Q: The target is a FlgD Ig-like domain-containing protein from unclassified Candidatus Stahlbacteria: MKKILLFFLLFTFSGCDIVEVETKGIIKNLRFSPSAFDPYRGNTKIRYSLSKSATVTIWIERDEKLVRNIATDIKETQGTHEHSWLGGDNTQHFVSVGTYIGVVVTGDERGEATVEVFHW
The starting binder is a nanobody, numbered sequentially along its chain: QVQLVESGGGLVQAGDSLTLSCAASGRTFSLYTMGWFRQHPGKEREFVASIDSSGDSTYYADSVKGRFTISRDDVKNMVYLQMNSLKPEDTAVYYCAADSPQILTRLRMAYRYWGQGTQVTVSS

This is the structural model for those sequences.
Amino acid sequence: MKKILLFFLLFTFSGCDIVEVETKGIIKNLRFSPSAFDPYRGNTKIRYSLSKSATVTIWIERDEKLVRNIATDIKETQGTHEHSWLGGDNTQHFVSVGTYIGVVVTGDERGEATVEVFHW
Amino acid sequence: QVQLVESGGGLVQAGDSLTLSCAASGRTFSLYTMGWFRQHPGKEREFVASIDSSGDSTYYADSVKGRFTISRDDVKNMVYLQMNSLKPEDTAVYYCAADSPQILTRLRMAYRYWGQGTQVTVSS
């Protein structure tokens, strides 16, 4: 298994030393696609990549309150994942216009992305 | 905001029982999933048990299943961890946690609020 390690050299160089920094965290490229949508006309997907297998939990919130549970303690392999959100809360009513936060957690990491809900 | 305060830790012998308590204050306690985690010396926090906001569903780590019981009292705003048949391997700092999104999960990063911890030491 290859690791890209962070190295900081504390000595003077006549040239530039470029050190590749090991990417911290296993959740990459967390976003919604589309980043804005009308629930009456379509949906969105929360998308991300995992750099290694992990157990994840995913939800939608606003103002630190649960809006929708997407997935709980599911096992996901290394690679790209996506989960749909139709713009509904946990009682299956479409949410009001505004900014919502999608949260993806693992045992060691929490990632967040925003999505805009509008009505055309 | 939720504030959590654990109590009931101490030094016990292997085979003993101990009850940990977690007093919650602040926002309405009945809306939270509550959990217990523990941290062994030199290790990361690990999941122990969780209980949903209604008290109807509980989850346990395999290492404690059958020995530990989580419960809640929404009148007193308390969460308990009854620990039976304690082993030296149970020695850890025990943390109470609250999950503001109200999701019953074992993943520590879902829990937004944490107590300061209480030490449990089990001698052989």
Where do they meet?

A: The binder's CDR3 lies across target strands carrying T55 to E61, L66 to D73, and V105 to R110, with loop residues E64, G107 and D108 alongside. Structures and binding outcomes here are computed from models, not measured. Each design is compared with the best so far, the template.

Q: Give me a call on R112Y: keep, cut, or indifferent?

A: Cut; predicted binding worsens sharply. Binder R112 forms salt bridges with target E61 and E64, despite sitting near target R110. Tyrosine lacks that charge, which probably explains why no reliable pose emerges.

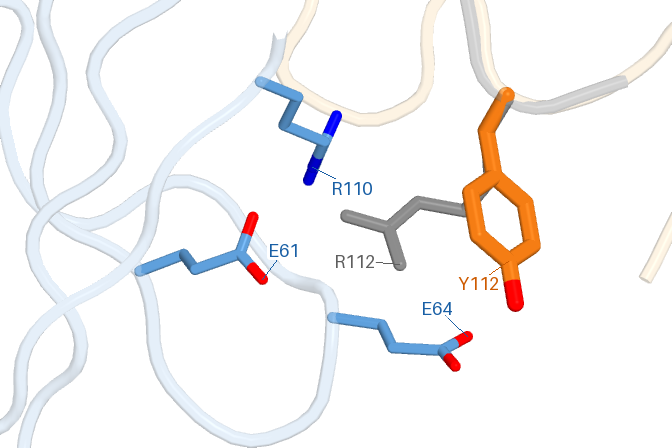
R112Y overlaid on the earlier pose near target E61, E64 and R110, with the old side chain gray, the new orange and target residues blue. In every panel, a dashed line is a polar contact in that particular model; the text follows the consensus of the predictions, so the two can differ.

Q: Does M109F reduce the binder's affinity?

A: Yes, it is predicted to. Methionine nestles against target V105, D108, E109 and R110, its backbone hydrogen-bonding to R110. With phenylalanine the pose is uncertain; a rigid ring may fit less well than a flexible chain.

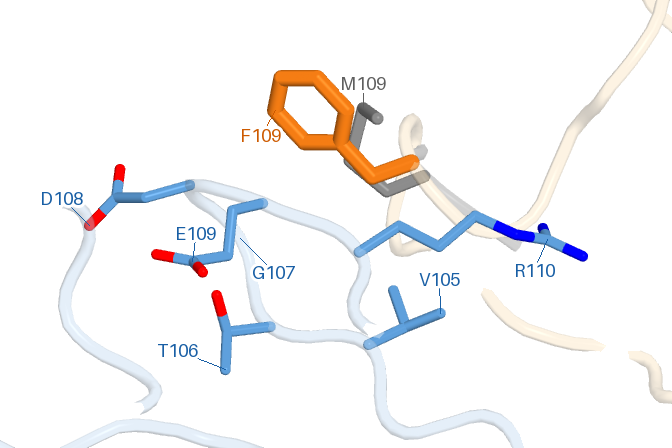
M109F beside target V105 through R110.

Q: Would R27Y+A110G be considered affinity-maturing?

A: No, modelled affinity erodes, and the placement is unreliable. R27, in CDR1, has no lasting target contact, while A110 rests on target W59. Glycine removes that methyl group and loosens the backbone, but either swap could be responsible.

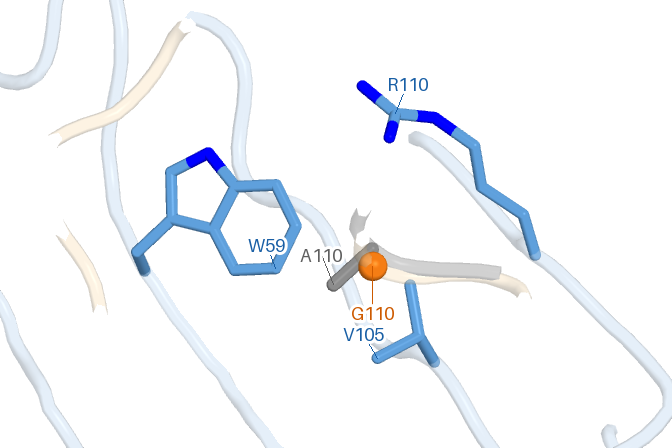
A110G near target W59, V105 and R110.

Q: Your call on Q102D?

A: Keep; predicted binding improves, making this the template. Both residues only graze target L66, so the contacts don't explain the gain.

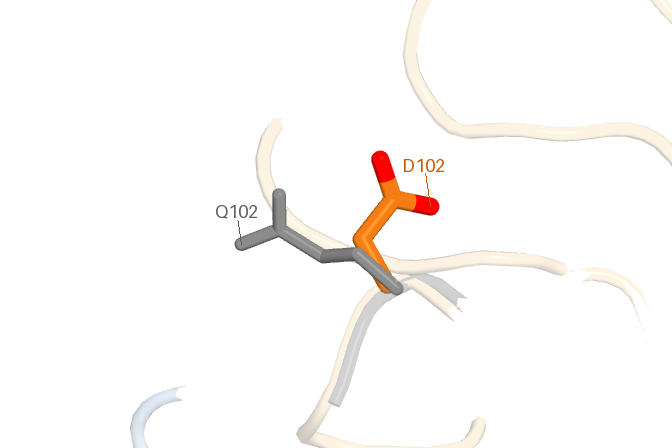
Q102D, with no target residue close enough to draw.

Q: Does R106L reduce affinity?

A: Yes, the predicted drop is large. In the template, R106 holds target D73 through a backbone hydrogen bond and a salt bridge. Leucine cannot pair with the acid, a likely reason the model finds no dependable pose.

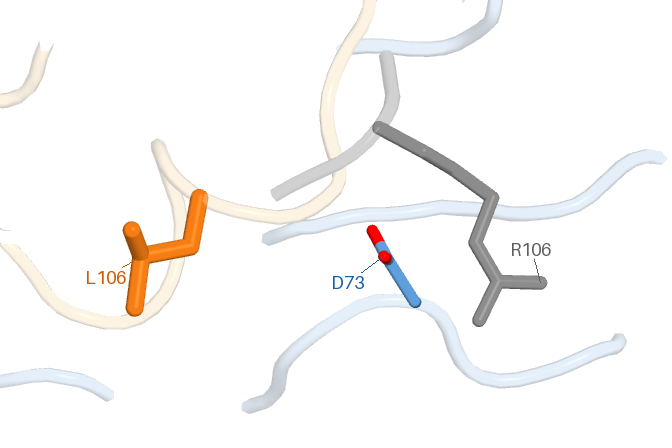
R106L overlaid on the earlier pose near target D73.

Q: Would A110F mature affinity?

A: No, computed affinity erodes badly, leaving the pose in doubt. Alanine already meets target W59, so there is probably no room for a phenyl ring.

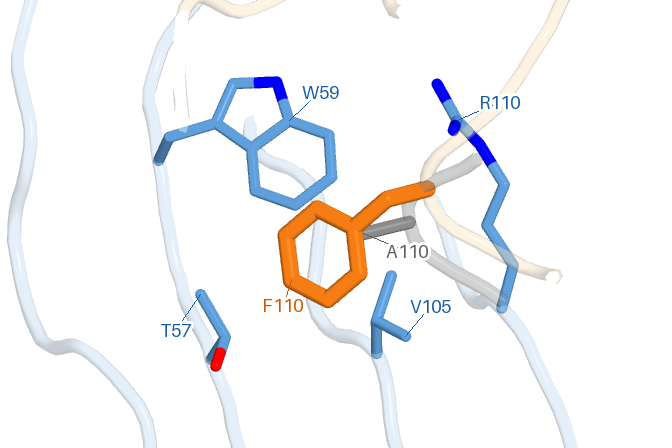
A110F among target T57, W59, V105 and R110.

Q: Keep or cut M109H?

A: Cut; predicted binding worsens. Histidine retains the backbone bond to target R110 and adds a hydrogen bond to D108's backbone, but stops leaning on V105 and R110. Binder R108 also loses its salt bridge with target D108 and its packing against G107. The new bond apparently cannot repay those losses.

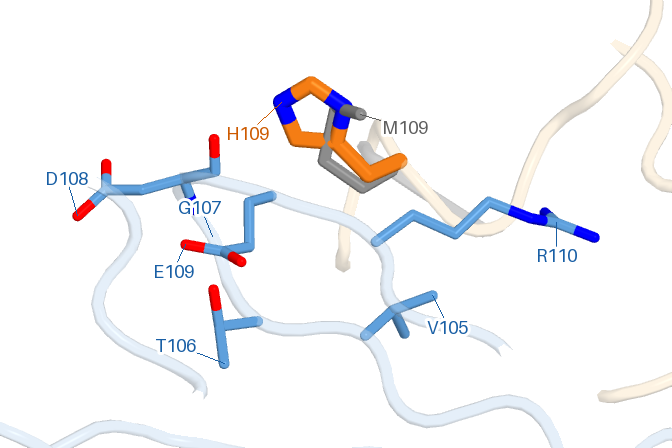
M109H beside target V105 through R110.

Q: Does L107Y+A110L reduce affinity?

A: Yes, steeply in the model, with no trustworthy pose. L107 sits against target T55, V56, T57, V105 and T106, and A110 against W59. Both swaps add bulk where space seems tight, though their effects cannot be separated.

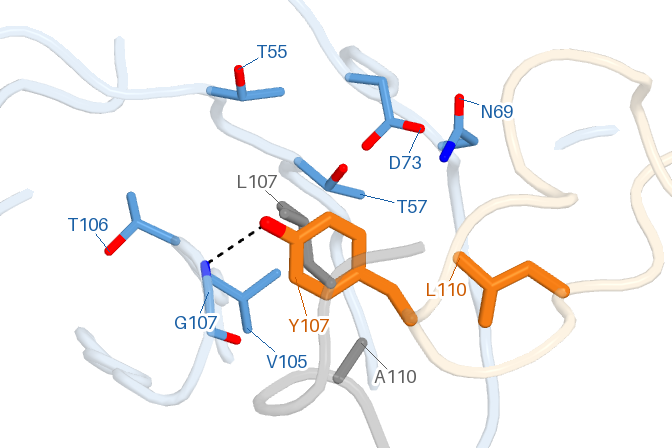
L107Y+A110L, with target T55, T57, N69, D73 and V105 through G107.

Q: Is I103Q+M109Y affinity-maturing?

A: No, predicted affinity falls a long way, and the pose is unresolved. Glutamine brings a polar amide where I103 meets target W59 and L66, while tyrosine puts a ring where M109 meets V105. Either could hurt.

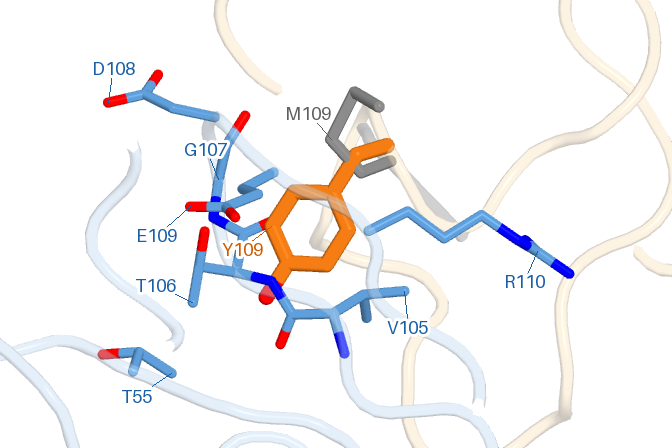
M109Y overlaid on the earlier pose near target T55 and V105 through R110.

Q: What's the call on D102P?

A: Cut; modelled binding worsens and the placement turns uncertain. D102 merely brushes target L66, so contacts explain little. Proline directly after binder P101 may constrain the loop unfavorably.

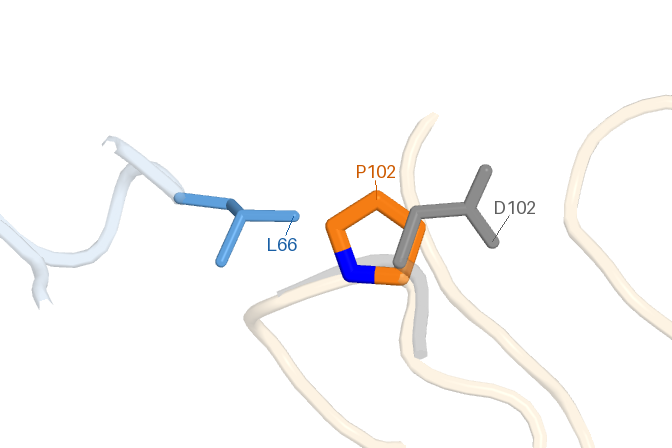
D102P near target L66.

Q: Does P101I reduce affinity?

A: No, it raises predicted affinity, and joins Q102D in the template. Proline contacts target W59 and L66, while isoleucine holds steadily only to W59 here. Added contacts therefore don't explain it; a freer backbone, still carrying a nonpolar group, might.

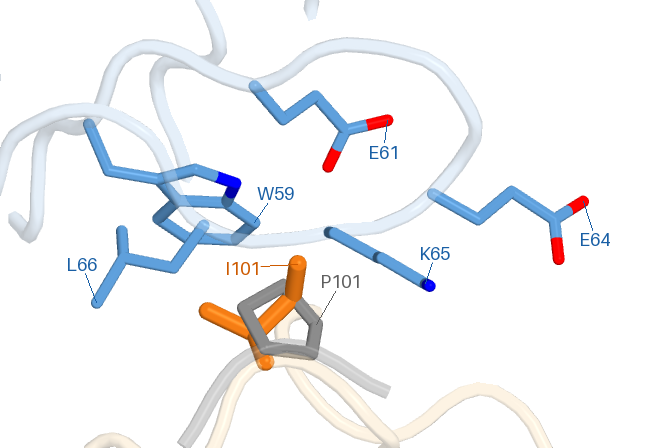
P101I near target W59, E61, E64, K65 and L66.

Q: Would M109H+R112Y count as maturation?

A: No, expected affinity erodes severely, with no settled pose. The pair gives up methionine's fit against target V105 and arginine's salt bridges to E61 and E64. Each swap also fares poorly alone.

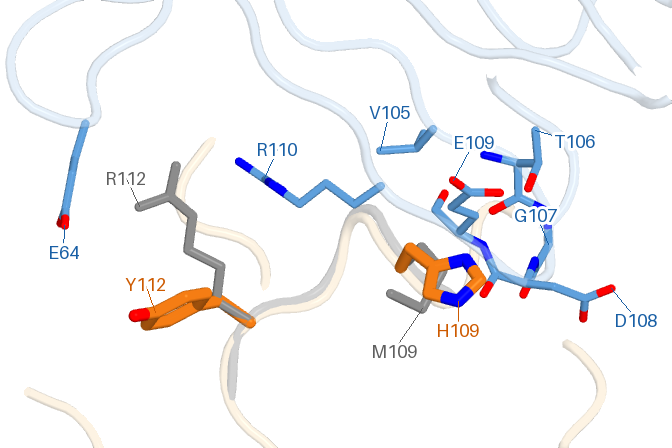
M109H+R112Y overlaid on the earlier pose near target E64 and V105 through R110.

Q: Give me a call on L31D+L104P.

A: Keep; predicted binding improves, and both enter the template. Position 31, in CDR1, makes no persistent target contact either way, and proline drops L104's faint touch on target T72 and D73. Binder E44 no longer sits near the like-charged target D108. Reduced repulsion or a stiffer CDR3 could help, but neither swap can be credited alone.

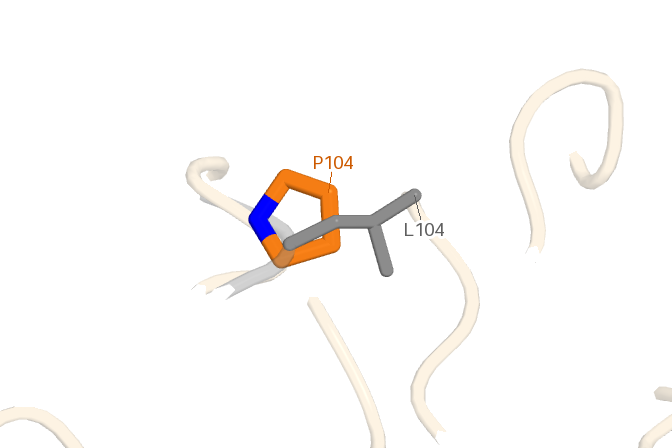
L104P, with no target residue close enough to draw.

Q: Does D102Y reduce affinity?

A: Yes, by prediction. Tyrosine also just skims target L66, but its neighbors shift: I101 trades W59 for E64, and I103 loses L66 and N69. Binder E44 again approaches target D108. Position 102 seems to act indirectly, through how the loop sits.

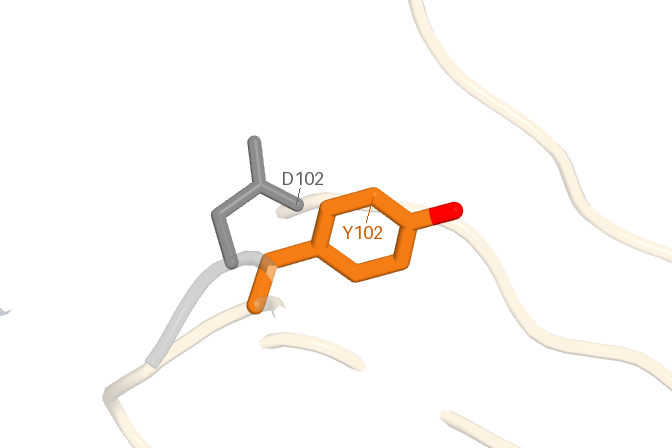
D102Y, with no target residue close enough to draw.

Q: Would I103S mature affinity?

A: No, modelled affinity erodes greatly. Isoleucine spans target W59, L66, N69 and T72; serine offers only a hydrogen bond to T72. Binder Y113 gains one to target E64, but R106, L107 and M109 lose packing against D73, T57 and V105, respectively. This suggests I103's nonpolar bulk helps seat the whole loop.

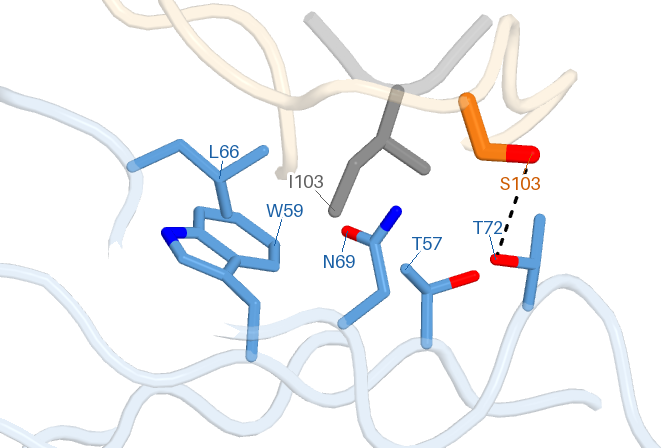
I103S among target T57, W59, L66, N69 and T72.

Q: Keep or cut T105R+R112L?

A: Cut; predicted binding is much worse, with no convincing pose. T105 hydrogen-bonds to target T57 and D73, a short reach that long arginine probably cannot reproduce. Leucine meanwhile forfeits R112's salt bridge to E61. The share of each is unknown.

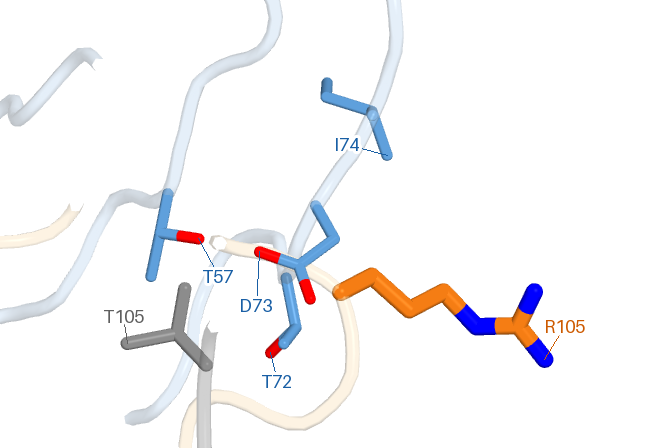
T105R overlaid on the earlier pose near target T57, T72, D73 and I74.

Q: Does S100K+R112W reduce affinity?

A: Yes, markedly in the prediction. Lysine exchanges S100's hydrogen bond to the backbone of target E64 for a salt bridge with that residue. Tryptophan loses the E61 salt bridge and hardly reaches R110, while binder M109 loses its backbone bond to R110. A charge at 100 apparently cannot stand in for R112, though S100K is not seen alone.

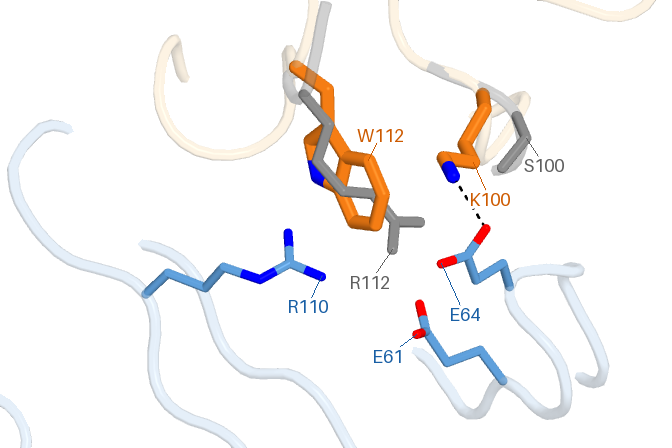
S100K+R112W near target E61, E64 and R110.

Q: Which design is best overall?

A: The template carrying L31D+P101I+Q102D+L104P: QVQLVESGGGLVQAGDSLTLSCAASGRTFSDYTMGWFRQHPGKEREFVASIDSSGDSTYYADSVKGRFTISRDDVKNMVYLQMNSLKPEDTAVYYCAADSIDIPTRLRMAYRYWGQGTQVTVSS
Its predicted binding is far better than the start's, and its modelled interface is confident. In this complex, I101 lies against target W59, E61, K65 and L66.

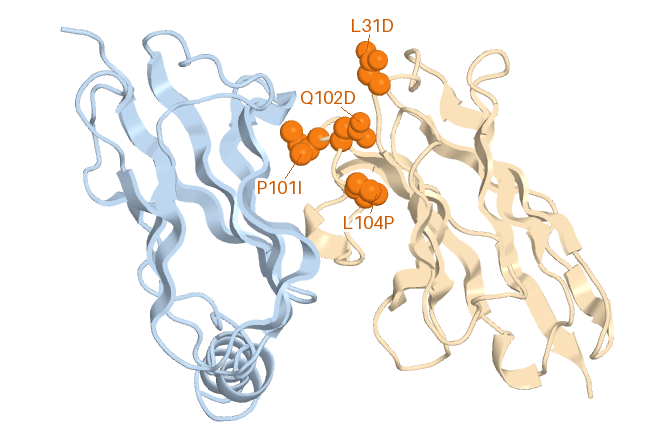
The whole final complex, target pale blue and binder pale orange, with side chains that differ from the start as orange spheres.

Q: What does this target want from a binder?

A: The predictions favor a CDR3 with a snug nonpolar core: I101 and I103 over target W59 and L66, small A110 against W59, L107 between T57 and V105, and flexible M109 on V105. Around it, they favor R106, R108 and R112 paired with target D73, D108 and E61, respectively, and short hydroxyl side chains at 100 and 105 for hydrogen bonds. The gains come mostly at the margins, with aspartate at 102 and the L31D+L104P pair.

They disfavor uncharged replacements at 106 or 112, rings at 109, bulk at 110, polar residues at 103, and proline or tyrosine at 102. In these models, a new hydrogen bond does not make up for lost nonpolar fit.